A phenylalanine on one strand of the target, with tyrosines for neighbors, marks the site where this nanobody is modelled to bind. The target is a late embryogenesis abundant protein LEA-2 subgroup domain-containing protein from Pentapetalae, possibly just one domain of it. All structures here are predictions, and every binding outcome is computed from their interfaces rather than measured.

Target sequence: MPRFLLQDATVYAFNVSGNPPNLLTSNFQITLSSRNPNDKIGVYYDRLDVYATYRNQQITFRTSIPPTYQGHKEVNIWSPFVYGTSVPVAPFNALGLDNDQDNGAVNLIIKADGRVRWKVGTFITGKYHLYVRCPAFINFGNKAAGVVVGENAVKYTFTSGCRVSV

Starting nanobody: EVQLVESGGGLVQAGGSLRLSCAASGFTISIADTYWYRQAPGKEREWVAAILIIGFTNYADSVKGRFTISRDNSKNTVYLQMNSLKPEDTAVYYCNVQIYYSLSDHDEYWGQGTQVTVSS

Predicted structure:
């Protein structure tokens, strides 16, 4: 089973507009890594789509990363942009988002899902669904929590691993 | 039918410049995110630059300040201007587009690639 880590997210935009305020604009560039810990099984990532959710509502486009083969003990790193512009947030979640904006912090889940095939020697399996869930807590109100990487962008680093299931 | 055709690659000496083009047909480039990736022999495909539908651009650290991505909607083409080229920039360069129909529905397309070779 590949081990996923959300290493960081650089926040270029996270703001709410509209009247009532329910249209979310967000723009992140993330660093997502996968380590194959197995010394006998390789992984074909046939498709892996990355997106963000707020309280189980998808708030960004699904962005596909390049298909690749991950060999034994190998690490792959991807840095996709994950964004949405004026995305309508469901009324219940809009209330939560208003509170999170007031508090200057938000809990997101970065998700990656797609299809993989396992390679064992010369044998390649059929397609399996891969689901990845990575917690991302972003504290906008504390600049010490991130590193400034541009005029209006802060990079946030994370320490917890992602949950991976098939 | 969606097609992406990369061009502008070639052989250049270190310190030189090249301009890559990704010409799109079958869709309007302004409704897609465009990425440039590169792949050297024996290495994984790595991200180089991006220009999003909203015009936002960003670059991998290894090329920041040397490469510039731009979009010309009238020519339905995305460009990668590569300056101060180094031998480590030698790779096949691929353009990739993400065409969004909704938050959950999108298509991804790749071009065939264009070779860039930087000699010392």
């Amino acid at each position: 089973m590949p081990r996923f880590l959300l290493q960081d997210a650089t926040v270029y935009a996270f703001n709410v507009s509209g009247n009532p305020p329910n249209l979310l604009t967000s723009n992140f560039q993330i660093t997502l890594s996968s380590r194959n810990p197995n010394d006998k099984i390789g992984v074909y990532y046939d498709r892996l789509d990355v997106y963000a959710t707020y309280r189980n509502q998808q708030i960004t486009f699904r962005t596909s990363i390049p298909p690749t083969y991950q060999g034994h003990k190998e690490v792959n790193i991807w840095s996709p942009f994950v964004y949405g512009t004026s995305v309508p947030v469901a009324p219940f979640n809009a209330l939560g988002l208003d509170n999170d904006q007031d508090n200057g912090a938000v809990n997101l889940i970065i998700k990656a899902d797609g299809r993989v095939r396992w390679k064992v020697g010369t044998f390649i399996t059929g397609k399996y669904h891969l689901y990845v869930r990575c917690p991302a807590f972003i504290n906008f109100g504390n600049k010490a929590a991130g590193v400034v990487v541009g005029e209006n962008a802060v990079k946030y680093t994370f320490t917890s691993g992602c949950r991976v299931s098939v | 039918e969606v097609q992406l055709v990369e061009s502008g690659g070639g052989l250049v000496q270190a310190g030189g410049s090249l301009r890559l083009s990704c010409a799109a047909s079958g869709f309007t480039i302004s409704i897609a995110d465009t990425y440039w990736y590169r792949q050297a022999p024996g290495k994984e495909r790595e991200w180089v630059a991006a220009i999003l539908i909203i015009g936002f651009t960003n670059y991998a650290d290894s090329v920041k300040g040397r490469f510039t991505i731009s979009r010309d909607n009238s020519k339905n083409t995305v460009y990668l201007q590569m300056n101060s080229l180094k031998p480590e920039d030698t790779a096949v360069y691929y353009c990739n587009v993400q065409i969004y129909y909704s938050l959950s529905d999108h298509d991804e397309y790749w071009g065939q690639g264009t070779q860039v070779t930087v000699s010392s």

Residues are numbered sequentially along each chain, without an antibody numbering scheme. The phenylalanine is target F81, and the site extends from its strand to a loop spanning target Q58 to P67. Each trial makes a mutation in the baseline, the best nanobody so far, which at first is the starting design.

## Glutamine at 103

What does L103Q do in CDR3? Predicted binding is weaker, and the baseline stands. The leucine nestles among target Q58, T60, F61 and V87, and its backbone hydrogen-bonds to the backbone of target R62. Glutamine adds a hydrogen bond to the Q58 backbone but gives up F61, V87 and the R62 link, while binder Y100 loses its bond to target T63. A polar amide seems a poor substitute for leucine in this partly hydrophobic spot.

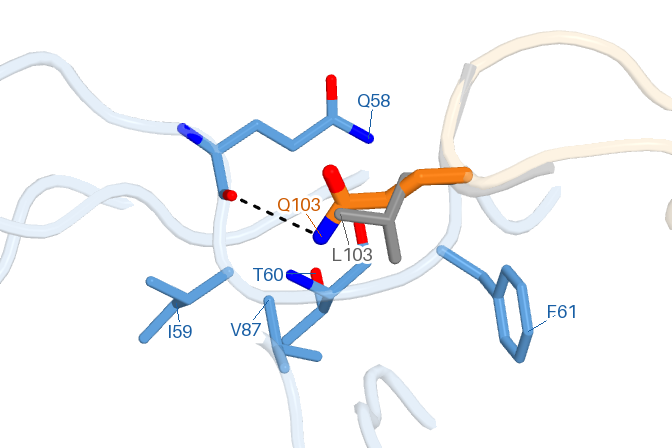
L103Q near target Q58, T60, F61 and V87, with the old side chain gray, the new one orange and target residues blue. Only one of the repeated predictions is pictured each time, with dashes for its possible hydrogen bonds; the text counts only contacts that most of the models share.

## Isoleucine at 58

How does N58I fare in CDR2? It is computed to be unfavorable and is dropped. The asparagine hydrogen-bonds to target Y12 and Q29 and rests against F81, whereas isoleucine keeps only the F81 contact. Binder Y35, W47 and A50 all lose their hold on that ring, which suggests that the branched side chain crowds the packing around it.

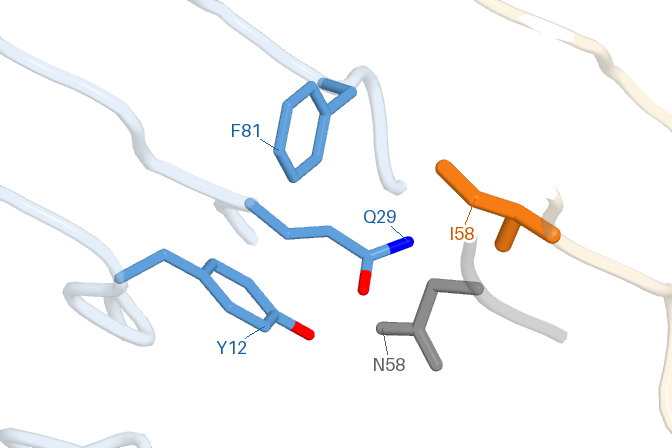
N58I with target Y12, Q29 and F81.

## Asparagine at 104

What comes of S104N in CDR3? Predicted binding is essentially unchanged, so serine stays. Its hydrogen bond to target Q58 disappears, and asparagine only brushes Q58 and R62. That bond apparently contributes little.

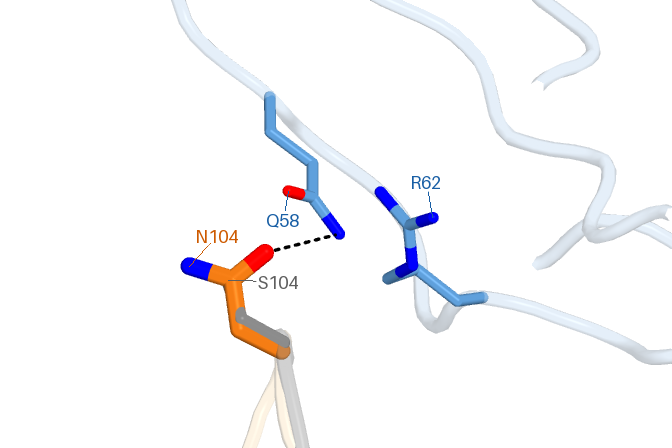
S104N with target Q58 and R62.

## Isoleucine at 52

What happens with L52I in CDR2? Computed binding holds about level, and leucine is retained. Both isomers lie against target F81 and Y83, so either seems able to give these rings a hydrophobic partner. Some contacts fade at little apparent cost: binder Y35 with target F81, binder E44 with target N76, and binder W47 with target Q29.

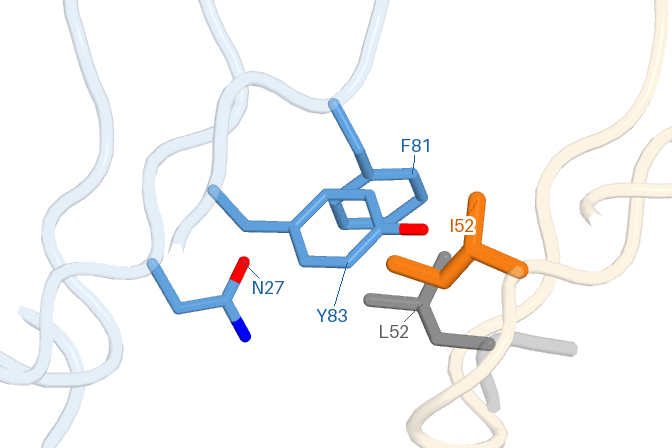
L52I with target N27, F81 and Y83.

## Glutamate at 35

What is the effect of Y35E in CDR1? The predicted effect is negative, and the baseline keeps its tyrosine. That ring leans on target F81, which glutamate scarcely reaches. Binder E44, W47 and E108 also lose contacts with target N76, Q29 and S64, respectively. A carboxylate is probably an awkward neighbor for the nonpolar phenylalanine.

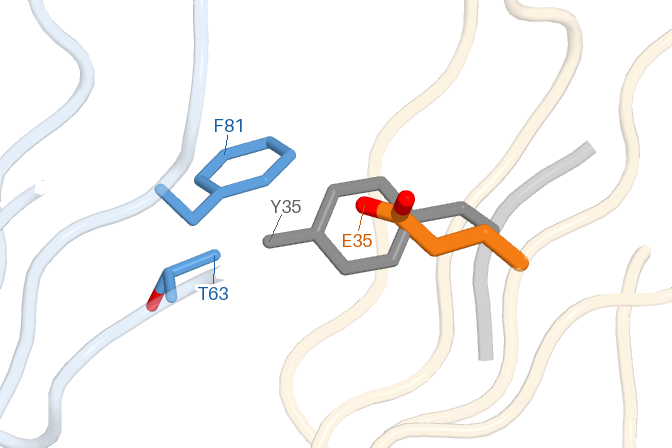
Y35E with target T63 and F81.

## Glutamate at 52

Where does L52E in CDR2 lead? Computed binding goes down sharply, and the mutation is discarded. The variant cannot be placed reliably on the target, so its contacts are unknown. Since leucine covers target F81 and Y83, a likely cause is the cost of stripping water from a charge to bury it against those rings.

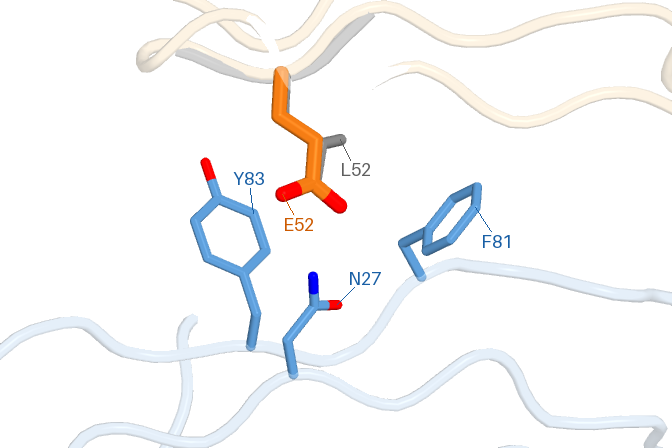
L52E laid onto the earlier design's pose, with target N27, F81 and Y83.

## Tryptophan at 56

How does the design respond to F56W in CDR2? Predicted binding is reduced, so phenylalanine remains. It touches both target Y12 and F81, while tryptophan holds only Y12, and binder Y100 loses its hydrogen bond to target T63. The larger ring system may be unable to settle against both aromatics at once.

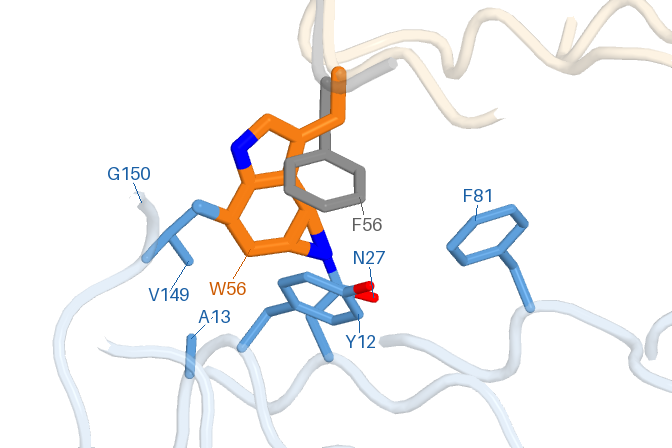
F56W with target Y12, N27 and F81.

## Valine at 29

What follows from I29V in CDR1? The predicted effect is neutral, and the baseline stays. Neither side chain makes lasting contact with the target, which fits the indifference to a lost methyl group. Farther away, binder H106 picks up contacts with target R47 and D49, without evident benefit.

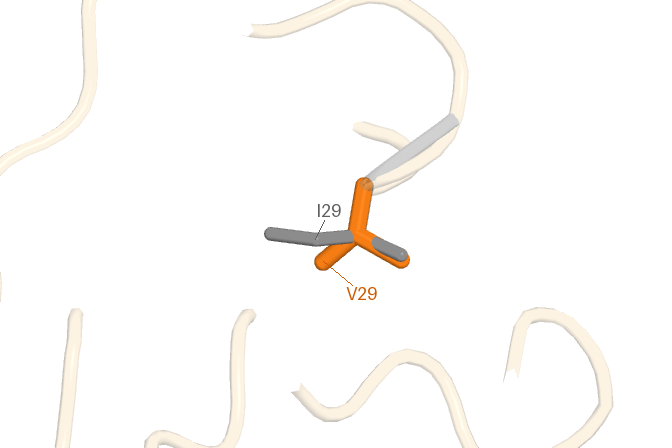
I29V, with no target residue close enough to be drawn.

## Arginine at 52

How does L52R in CDR2 turn out? Predicted binding is far weaker, and leucine stays. As with glutamate, no dependable arrangement of the complex emerges. With both signs of charge costly and isoleucine tolerated, the inference is that target F81 and Y83 need a nonpolar side chain here.

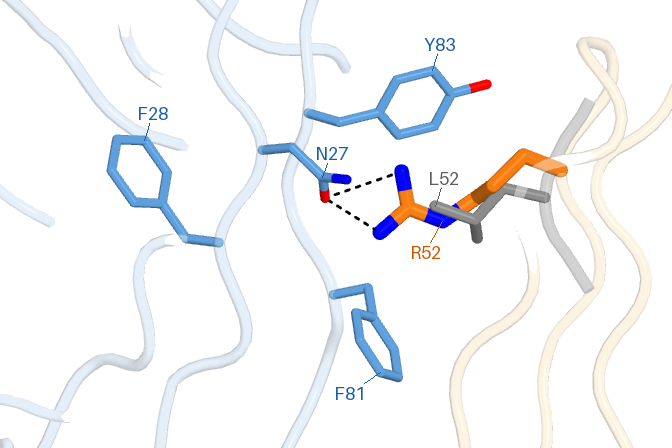
L52R with target N27, F81 and Y83.

## Lysine at 53

What does I53K bring to CDR2? Predicted binding is improved, and this variant becomes the baseline. Isoleucine only grazes target Y83, and lysine grazes both Y83 and F61, while binder Y35 slips off target F81. These contacts do not explain the gain, though a position at the rim may let a charge stay in water.

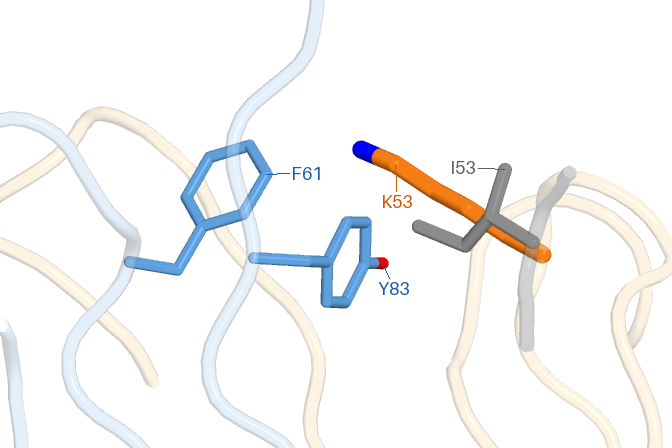
I53K with target F61 and Y83.

## Tyrosine at 106

What does H106Y do in CDR3, with I53K in place? Computed binding stays about the same, and histidine is kept. Histidine engages target R62 and S64. Tyrosine touches both and also hydrogen-bonds to target R47 and D49, but loses the bond to the R62 backbone. Neighbors adjust, with binder Y100 trading its contacts at target T63 and Y83 for that backbone. New polar bonds may do little more than replace those made with water.

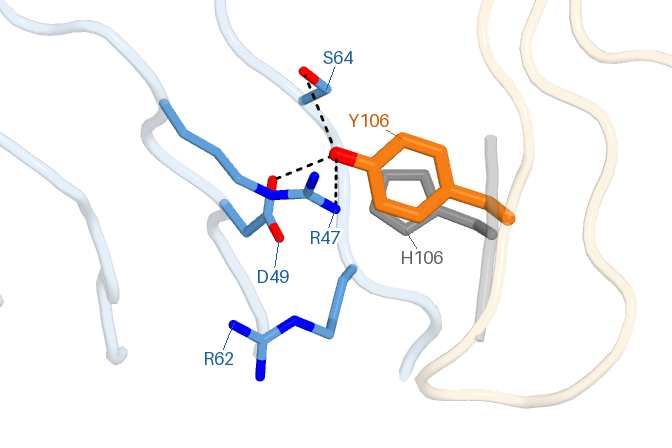
H106Y with target R47, D49, R62 and S64.

## Lysine at 54

What results from I54K in CDR2? It is computed to be strongly unfavorable and is set aside. In the current baseline, isoleucine sits against target Y83. Lysine leaves that ring and only skims target T85, and the return of binder Y35 to target F81 does not compensate. Hydrophobic cover for Y83 appears to matter here.

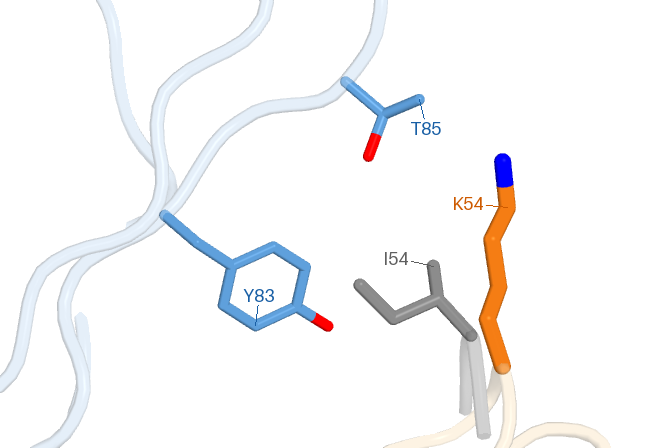
I54K with target Y83 and T85.

## Valine at 54

And what about I54V at the same CDR2 position? Computed binding goes down steeply, so isoleucine remains. Valine has no persistent contact with the target, although binder E44 comes to rest against target N76. Both replacements lose target Y83, suggesting that this side chain needs enough reach as well as nonpolar character.

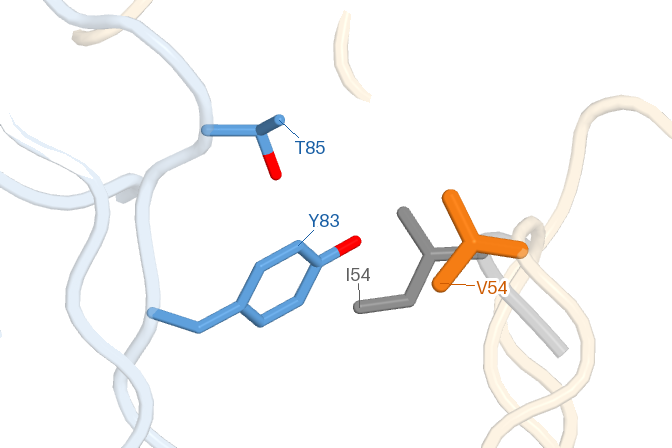
I54V with target Y83 and T85.

## Glycine at 58

What happens when N58G is made in CDR2? Predicted binding is stronger, and the mutation joins I53K in the baseline. The hydrogen bonds to target Y12 and Q29 vanish, and glycine hardly meets F81, so no new contact accounts for the gain. Isoleucine loses the same bonds but also disturbs its neighbors. Together, these variants suggest that room around F81, or backbone freedom, is worth more than the bonds.

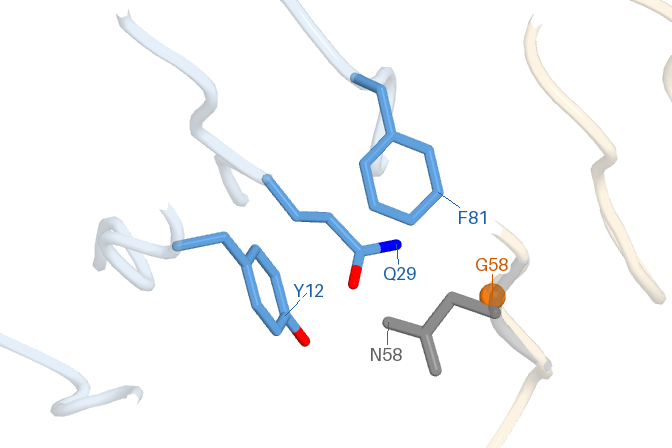
N58G with target Y12, Q29 and F81.

## Histidine at 100

How does Y100H fare in CDR3? The predicted effect is positive, and it is carried forward with I53K/N58G. Tyrosine touches target F61 and Y83 and hydrogen-bonds to T63, whereas histidine keeps only F61. The smaller ring may fit more comfortably, but the contacts alone leave the gain unexplained.

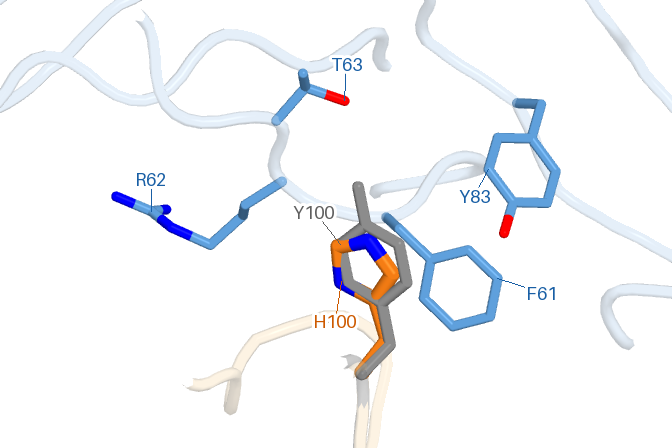
Y100H with target F61, T63 and Y83.

## Tyrosine at 106 on the current baseline

What does H106Y in CDR3 do alongside I53K/N58G/Y100H? Predicted binding is effectively unchanged, and histidine stays. Here histidine already hydrogen-bonds to target R47 and S64 and lies against R62. Tyrosine keeps these partners and adds target D49, while binder E108 gains a bond to target S64. On both baselines, a richer polar network brings no clear computed advantage.

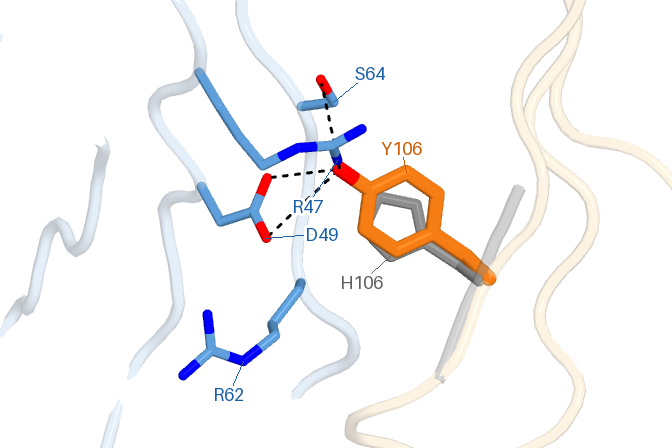
H106Y with target R47, D49, R62 and S64.

## What the target wants

The best design carries I53K/N58G/Y100H. Its predicted binding is far stronger than that of the starting nanobody, and its interface is modelled with confidence.

Final nanobody: EVQLVESGGGLVQAGGSLRLSCAASGFTISIADTYWYRQAPGKEREWVAAILKIGFTGYADSVKGRFTISRDNSKNTVYLQMNSLKPEDTAVYYCNVQIHYSLSDHDEYWGQGTQVTVSS

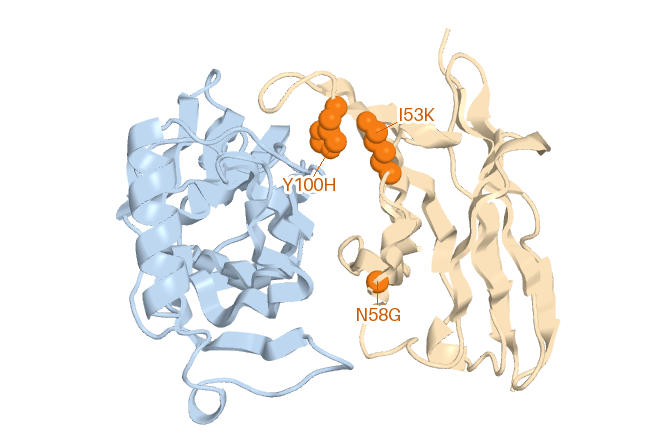
The whole final complex, with the target pale blue, the binder pale orange and side chains that differ from the start as orange spheres.

The predictions favor close-fitting nonpolar cover for target Y12, F81 and Y83. On the binder, that means leucine or isoleucine at 52, isoleucine at 54 and phenylalanine at 56, with glycine at 58 and lysine at the peripheral position 53. Binder D33, W47 and A50 also meet these rings, though no trial varies them.

Along the target's loop, the predictions favor binder L103 against F61 and V87, with its backbone paired to R62, and histidine over tyrosine at binder position 100. Binder Q98 reaches target S64, and Y37 and W110 meet target P66, all untested. Binder positions 29, 104 and 106 tolerate the replacements tried.

What the predictions advise against on the binder is charge at 52 or 54, glutamate at 35, glutamine at 103, a shorter side chain at 54, tryptophan at 56 and isoleucine at 58. Extra hydrogen bonds alone bring no predicted gain, and the fit against the target's aromatic rings appears to count for more.